The binder covers a patch of helix, strand and loop on the UPF0310 protein LFA_2565 from Pseudomonadota, where aromatic and aliphatic side chains lie among several arginines. It is an antibody Fv. Its residues are marked HC (heavy chain) or LC (light chain) and numbered sequentially along each chain, while unmarked residues belong to the target. All structures and outcomes here are model predictions, and none has been checked by experiment.

Target sequence: MNRNWLAVASAEHVRHGRQLGIMQVCHGQLAPLRRLKSGDYITYYSPTITFRGKDKIQSFTALGRVKYGEPYQVVMTAGFCPYRLDVDWFPTQEASIIPLLNTLELTKGRMNWGYPLRFGLVPLSEHDMRIIAQAMNRSFA

Starting design: VH: QVQLVQSGAEVKKPGASVKVSCKASGYTFEKHPIHWVRQAPGQGLEWMGYIFPLTDLIKYNEKFKGKATMTSDTSASTAYMELSSLRSDDTAVYYCARDTGPTLSFAYWGQGTTVTVSS VL: DIVMTQSPSTLSASVGDRVTITCKASQSIDNDLAWYQQKPGKAPKLLISDASSLQSGVPSRFSGSGSGTEFTLTISSLQPDDFATYFCQQYYDDTLTFGQGTKLEIK

A model of the two together, with the target as the first chain:
């Protein structure tokens, strides 16, 4: 049984990870990645294009499936050695969250709808993942 | 009722470490981050970061990276913060806090844990 | 980081006075602002969220206003129980920051 996850990162971070076939969460932490299992589905939400930028995009920017393997560490610089997971990223379109706010269980009924999106990695219901995938032009069987 | 109960006061020597606990009750522990806030004597409040127990995702205030280590134990409904390589300027009251749920403002606070670092 | 600057640092007032404390953000934070009251030896108490939303159990003499970069906390008729230090806090940014505090001394 595969679970569904939402991660949060800037669009440029997500787009780079898509090119490499990987994911990182919250500056390369290990423990959150251990919650993801091979075959789990993952989507990224990006509030902005650039990290801590003011260039709002407020969109789902990737959708994929966690590949076989465990989190592994890479050395980017002497002070930055992030953990990664390999992901099979699907060909999809980025999709704004705004039209979905009243449909997603994650956000409906919330005045502060961005609150659950502040936590970097959260589980999603099957309902919500299906809605997000449809918005991104991907259907699950 | 939401309650956060912290471990007792600690007196430590420079170079030592200390681990402060924060036991939560009255809500589903994993659904809300536990934040840590420090207050040095006679000073204001400084946000140190949070741990989200549902995913073990941690956000540190950059100022406290390498100083603080946050963990949680969902089976015990308890969050922990460890301070390493203590210096005298780490002397402070350390609070755990939980947000309101719809905002990242802190409706619920532990009673505070005084950590005193002296030679 | 977003710097929150409170004024004044210390305020002396009499019972019954209307007092106003100001909090200025170094950039727009929309209405993502909270106010806290802290008495000596106690944890902070949340008074207001979202700039103006009064928390349950907080007396109606407390009110908040403002948006963007300037915010105020007003106590319409000061009571002896209101002697405390007051902090603002923003939660717009991923790094949460507090103002430096305003000590309210009752004459």
């Amino acid at each position: 049984m595969n679970r569904n996850w939402l991660a949060v990162a800037s669009a440029e971070h997500v787009r780079h990870g898509r090119q490499l076939g990987i994911m990182q969460v919250c500056h390369g932490q290990l423990a959150p990645l251990r919650r993801l299992k091979s075959g789990d589905y993952i989507t990224y939400y990006s509030p902005t294009i650039t990290f801590r930028g003011k260039d709002k995009i407020q969109s789902f920017t990737a959708l994929g499936r966690v590949k076989y393997g465990e989190p592994y560490q890479v050395v980017m610089t002497a002070g930055f050695c992030p953990y990664r997971l390999d992901v099979d990223w699907f060909p999809t379109q980025e999709a704004s969250i705004i039209p979905l706010l009243n449909t997603l269980e994650l956000t409906k009924g919330r005045m502060n709808w961005g609150y659950p999106l502040r936590f970097g990695l959260v589980p999603l219901s099957e309902h919500d993942m299906r809605i997000i995938a449809q918005a991104m032009n991907r259907s699950f069987a | 009722q939401v309650q956060l109960v912290q471990s007792g006061a600690e007196v430590k020597k420079p170079g030592a470490s200390v681990k402060v606990s924060c036991k939560a009750s009255g809500y589903t522990f994993e659904k809300h981050p536990i934040h840590w806030v420090r207050q040095a004597p006679g000073q204001g409040l400084e946000w140190m970061g949070y741990i989200f127990p549902l995913t073990d995702l941690i956000k540190y205030n950059e100022k406290f990276k390498g100083k603080a280590t946050m963990t949680s134990d969902t089976s015990a409904s308890t969050a922990y913060m460890e301070l390493s390589s203590l210096r005298s300027d780490d002397t402070a009251v350390y609070y755990c806090a939980r947000d309101t749920g719809p905002t990242l403002s802190f409706a619920y606070w532990g009673q505070g844990t005084t950590v005193t670092v002296s030679s | 980081d977003i710097v929150m600057t409170q004024s004044p640092s210390t305020l002396s007032a009499s019972v019954g006075d209307r007092v106003t404390i100001t909090c200025k953000a170094s950039q727009s934070i929309d209405n993502d602002l909270a106010w806290y009251q802290q008495k000596p030896g106690k944890a902070p108490k949340l008074l207001i969220s979202d700039a103006s939303s009064l928390q349950s159990g907080v007396p109606s003499r407390f009110s908040g206003s403002g948006s963007g970069t300037e915010f105020t906390l007003t106590i319409s008729s000061l009571q002896p129980d209101d002697f405390a230090t007051y902090f603002c806090q923003q939660y717009y940014d991923d790094t949460l920051t507090f103002g430096q505090g305003t000590k309210l001394e009752i004459k």

The first variant, HC L104->Y, replaces a CDR-H3 leucine that rests against Y115, R118 and F119. It ranks far worse than the starting design, which remains the current lead. The variant cannot be placed reliably on the target, so crowding by the larger ring is only a possible explanation.

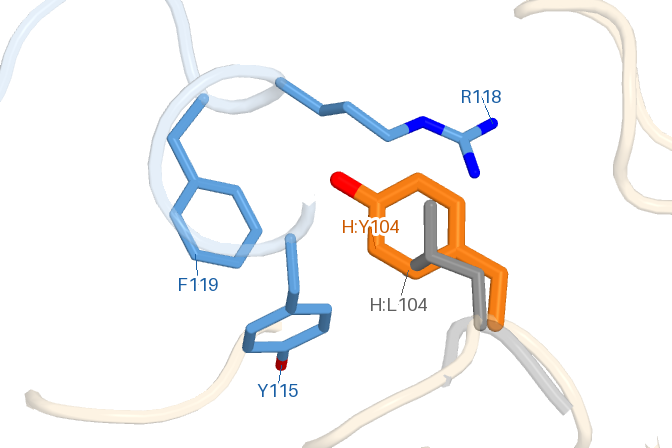
HC L104->Y beside Y115, R118 and F119, with the old side chain gray, the new one orange and target residues blue. Each close-up shows one of several predicted models, with close polar atoms joined by dashes; only those that persist from model to model count as bonds in the text.

The next variant pairs HC D56->E with LC Y92->D. The CDR-H2 aspartate touches A31 and forms a salt bridge with R35, while the CDR-L3 tyrosine only grazes R118. Predicted binding is stronger, and both mutations enter the current lead. HC E56 keeps the salt bridge and also lies against R35, and LC D92 stays at the margin of R118. Longer reach and extra negative charge near arginines could each help, but their contributions cannot be separated.

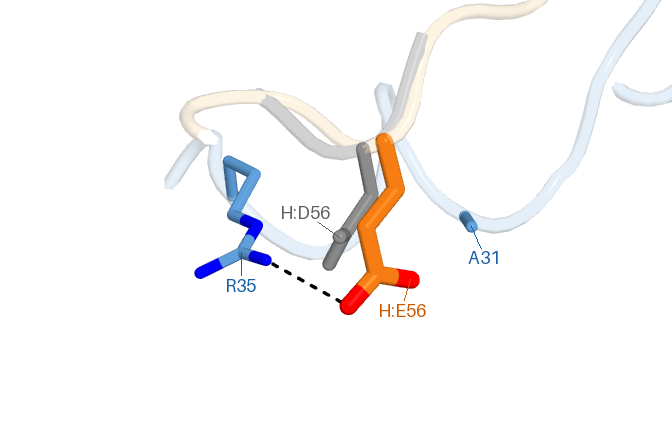
HC D56->E with target residues A31 and R35.

HC L54->W changes a CDR-H2 leucine that contacts P123 and hydrogen-bonds to R35 through its backbone. This variant scores below the current lead and is set aside. The tryptophan still meets P123, but the bond to R35 is gone, suggesting that the loop shifts to accommodate the bulky indole.

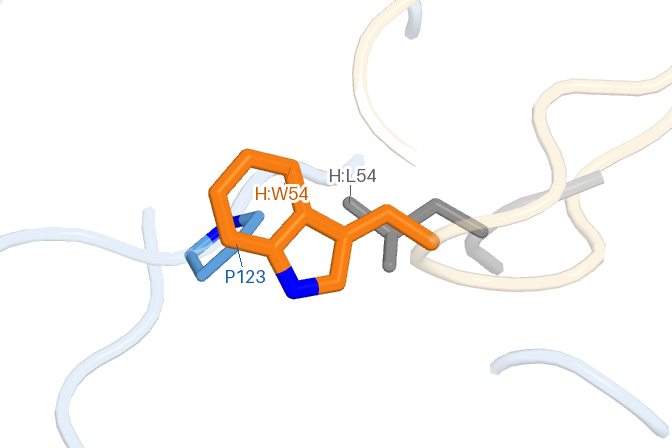
HC L54->W next to target P123.

HC G101->D and LC L96->F are made together. The CDR-H3 glycine makes a backbone hydrogen bond to Y115, and the CDR-L3 leucine lightly brushes R118. The result is a far poorer predicted binder, and neither mutation is kept. No dependable arrangement of the complex emerges. Both add bulk where space may be limited, but either could be responsible.

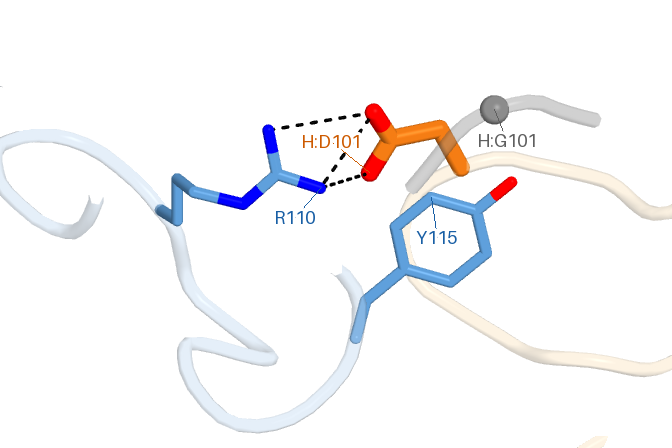
HC G101->D with target R110 and Y115.

Another pair is HC Y50->R and HC D99->E. The CDR-H2 tyrosine lies against F119 and hydrogen-bonds to the R118 backbone, while the CDR-H3 aspartate both touches and hydrogen-bonds to Y115. The combination is predicted to be very damaging and is dropped. HC E99 retains the Y115 contacts, HC R50 still bonds to R118, and LC D92 gains a backbone bond to R118. However, neither HC R50 nor HC L104 sits against F119, so poorer burial of that ring is a plausible cause.

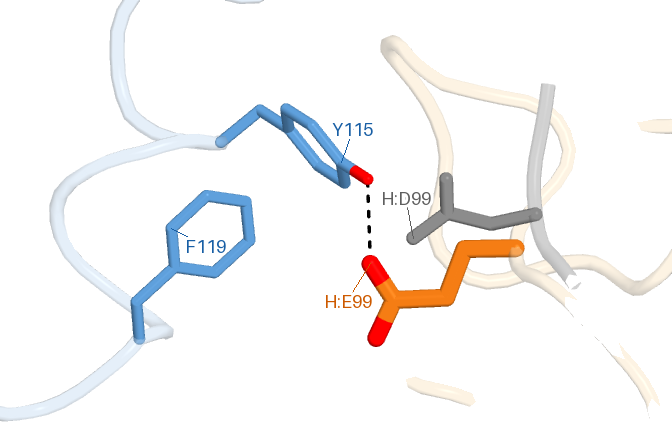
HC D99->E near target Y115 and F119.

HC L57->I alters a CDR-H2 leucine nestled among V25, C26, P32 and G120. It ranks about level with the current lead, which keeps its leucine. Isoleucine holds those contacts and adds F119 and L121, while HC F52 loses V122. The site seems to accept either aliphatic shape, with gains and losses roughly cancelling.

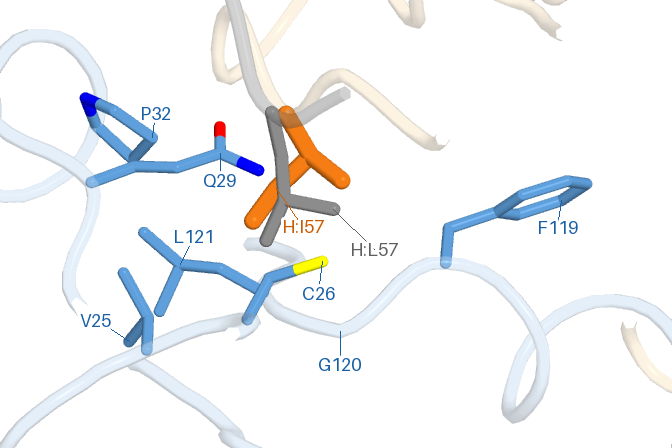
HC L57->I among target V25, C26, P32, F119, G120 and L121.

LC L96->V shortens the CDR-L3 leucine at the edge of R118. Predicted binding is much weaker, so leucine stays. The valine has no stable target contact, and the surrounding charge pairs rearrange. Salt bridges from LC D93 to R52 and LC D94 to R118 disappear, as does the packing of HC E56 against R35, while LC D32 and LC D92 pick up R118. The leucine may support the shape of CDR-L3 despite having little direct contact with the target.

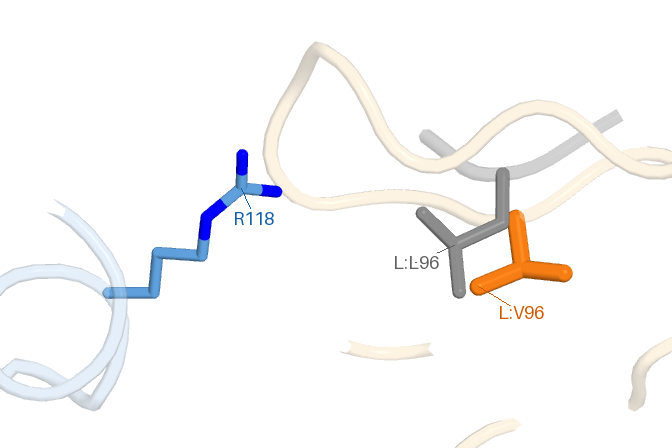
LC L96->V with target R118.

In HC T55->L, the original CDR-H2 threonine sits against L121. The variant scores far below the current lead and is not kept. The leucine contacts F119 and V122 instead and makes a backbone bond to R35, and new polar contacts reach H27, K54 and K56. Meanwhile HC F52 loses V122, HC L54 loses P123, and HC Y50 loses its bond to R118. The larger side chain probably displaces its neighbours from the target strand.

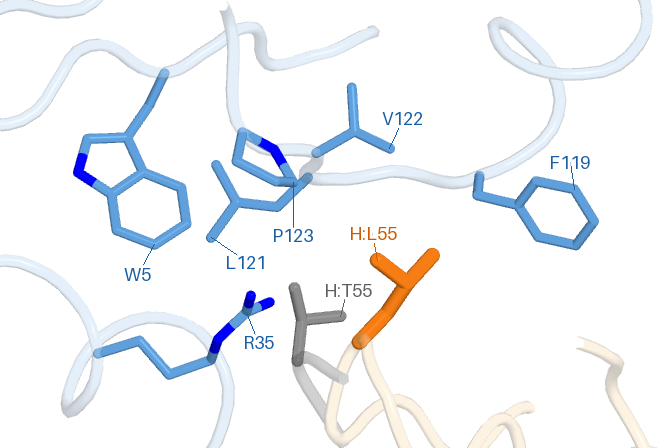
HC T55->L with target R35, F119, L121, V122 and P123.

HC Y50->F removes the hydroxyl from the tyrosine that contacts F119 and bonds to the R118 backbone. It ranks better and becomes part of the current lead. The ring stays against F119, although the hydrogen bond is lost and HC L104 no longer meets F119. A nonpolar ring may suit this spot because burying a hydroxyl can cost more than its bond returns. This also fits the earlier arginine variant, which keeps the bond but lacks the ring.

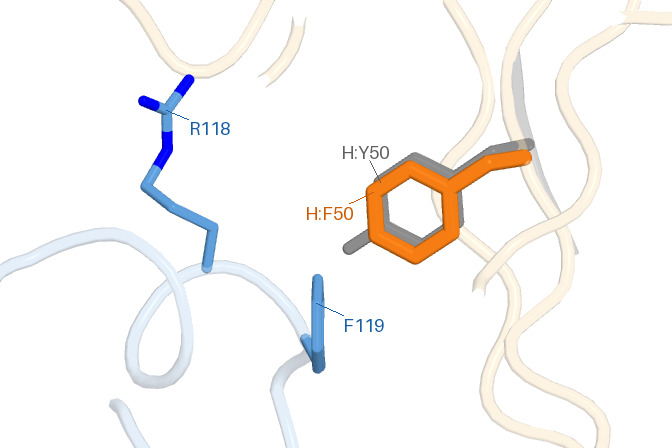
HC Y50->F beside target R118 and F119.

HC D99->L with LC D94->Y replaces two aspartates, the first hydrogen-bonded to Y115 and the second, in CDR-L3, salt-bridged to R118. The pair ranks far worse, leaving the current lead unchanged. HC L99 touches Y115 without bonding to it, and LC Y94 lies against F51 and R52. Bonds from HC G101 to Y115 and LC D50 to N112 also vanish. Fresh contacts elsewhere with Y115, N112 and K56 apparently cannot make up for these polar losses, though the share of each mutation is unknown.

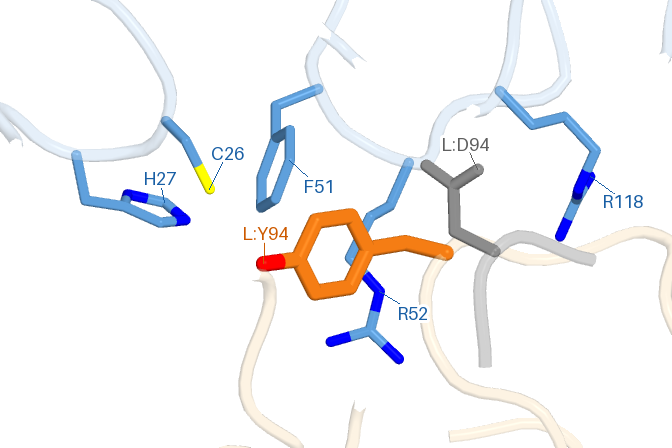
LC D94->Y with target F51, R52 and R118.

HC L57->K is then combined with HC L104->Y. The first leucine contacts V25, C26, P32, G120 and L121, and the second contacts Y115 and R118. This is a much poorer predicted binder, and both leucines are retained. The lysine touches C26 and F119 and bonds to the R118 backbone, while the tyrosine keeps Y115 and R118. HC T55 loses its bond to L121, HC E56 its contact with A31, and LC D1 its salt bridge with R52. A charge probably suits the nonpolar HC L57 site badly, but HC L104->Y is predicted to be damaging alone in the starting design, so the lysine's own cost is uncertain.

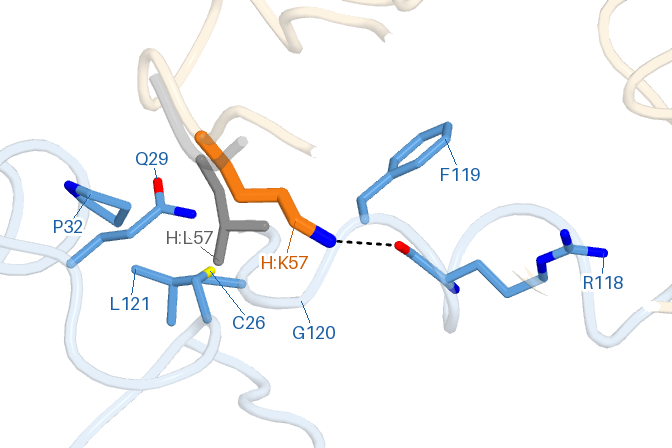
HC L57->K among target C26, P32, R118, F119 and L121.

HC H32->D changes a CDR-H1 histidine that just reaches Y115. Predicted binding is far weaker, and the mutation is discarded. The aspartate makes no lasting contact with the target. HC F52 loses V122, and N112 bonds to the backbone of HC P102 in place of LC D50. These shifts do not clearly explain so large a drop, though the histidine may help position neighbouring loops.

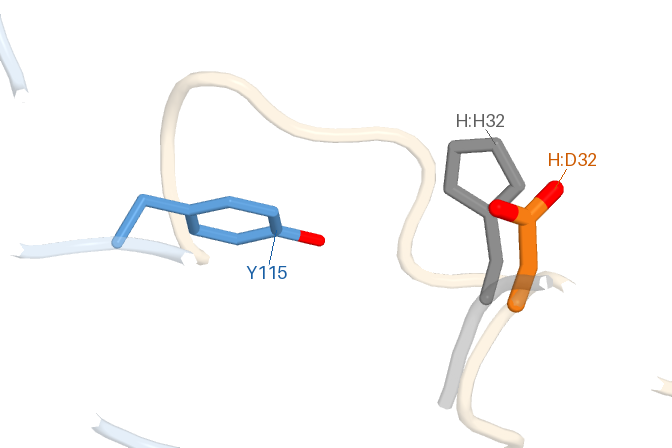
HC H32->D near target Y115.

Next door, HC P33->V replaces a proline that leans on F119. The mutation is predicted to be tolerated, ranking about the same, and is not carried forward. Valine makes the same contact, suggesting that a compact nonpolar side chain is enough here.

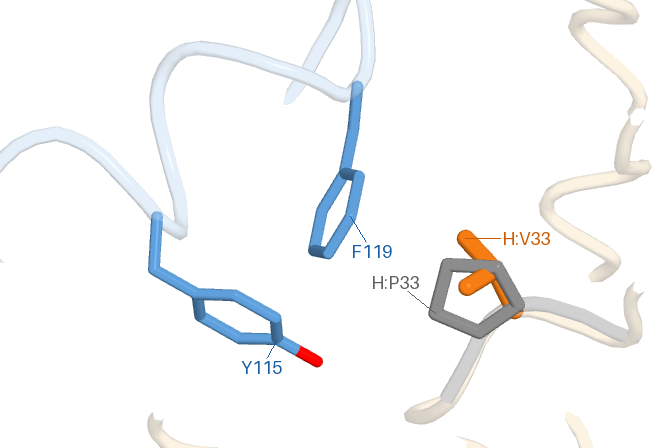
HC P33->V with target Y115 and F119.

HC P102->S changes a CDR-H3 proline in faint contact with N112 and Y115. It scores above the current lead and is adopted. The serine itself only skims R110, N112 and Y115, but the backbone bond of HC G101 moves from Y115 to R110. Removing the proline's constraint may let the loop settle more favorably.

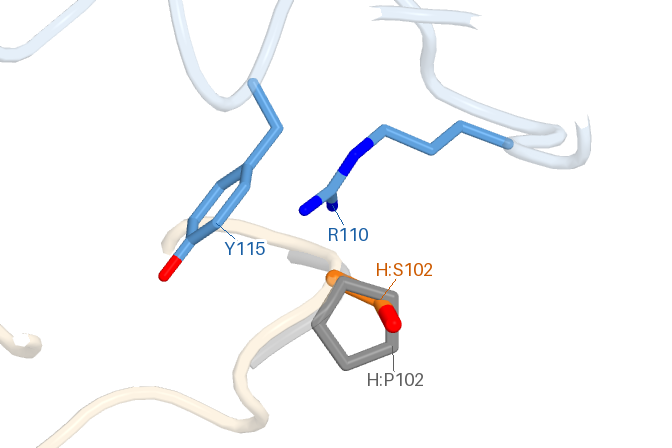
HC P102->S beside target R110 and Y115.

The best design overall carries HC Y50->F, HC D56->E, HC P102->S and LC Y92->D. It ranks far better than the start, and its interface is predicted with confidence.

Final design: VH: QVQLVQSGAEVKKPGASVKVSCKASGYTFEKHPIHWVRQAPGQGLEWMGFIFPLTELIKYNEKFKGKATMTSDTSASTAYMELSSLRSDDTAVYYCARDTGSTLSFAYWGQGTTVTVSS VL: DIVMTQSPSTLSASVGDRVTITCKASQSIDNDLAWYQQKPGKAPKLLISDASSLQSGVPSRFSGSGSGTEFTLTISSLQPDDFATYFCQQYDDDTLTFGQGTKLEIK

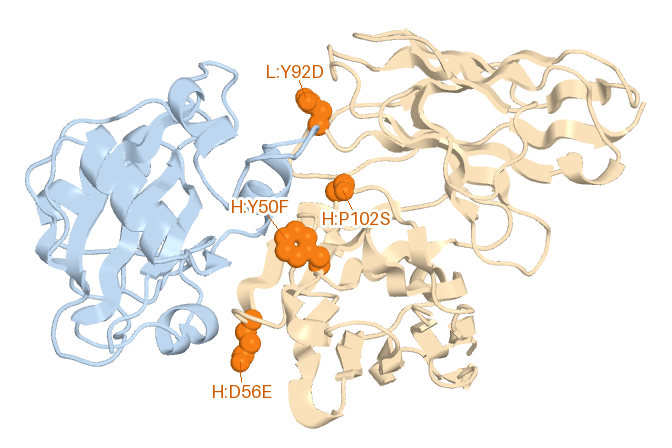
The whole final complex, with the target pale blue, the binder pale orange and side chains that differ from the start as orange spheres.

Against this target, the predictions favor a closely fitted nonpolar core. F119 is best covered by aromatic rings at HC 50 and HC 52, with phenylalanine preferred at HC 50, and by a compact proline or valine at HC 33. Leucine or isoleucine at HC 57 suits the patch around V25, C26 and P32, while HC L54 and the small HC T55 fit along the strand from L121 to P123.

Around that core, the favored design places acidic side chains against polar partners: HC E56 with R35, HC D99 with Y115, LC D94 with R118, and LC D1 and LC D93 with R52. Glutamate at HC 56 is favored in combination with aspartate at LC 92. Serine is preferred to proline at HC 102, and HC H32 and LC L96 are worth keeping despite their slight contact.

The predictions argue against extra bulk at HC 54, HC 55 and HC 104. On the less direct evidence of paired mutations, they also discourage positive charge at HC 50 or HC 57, aspartate at HC 101, and trading the acids at HC 99 and LC 94 for hydrophobic side chains.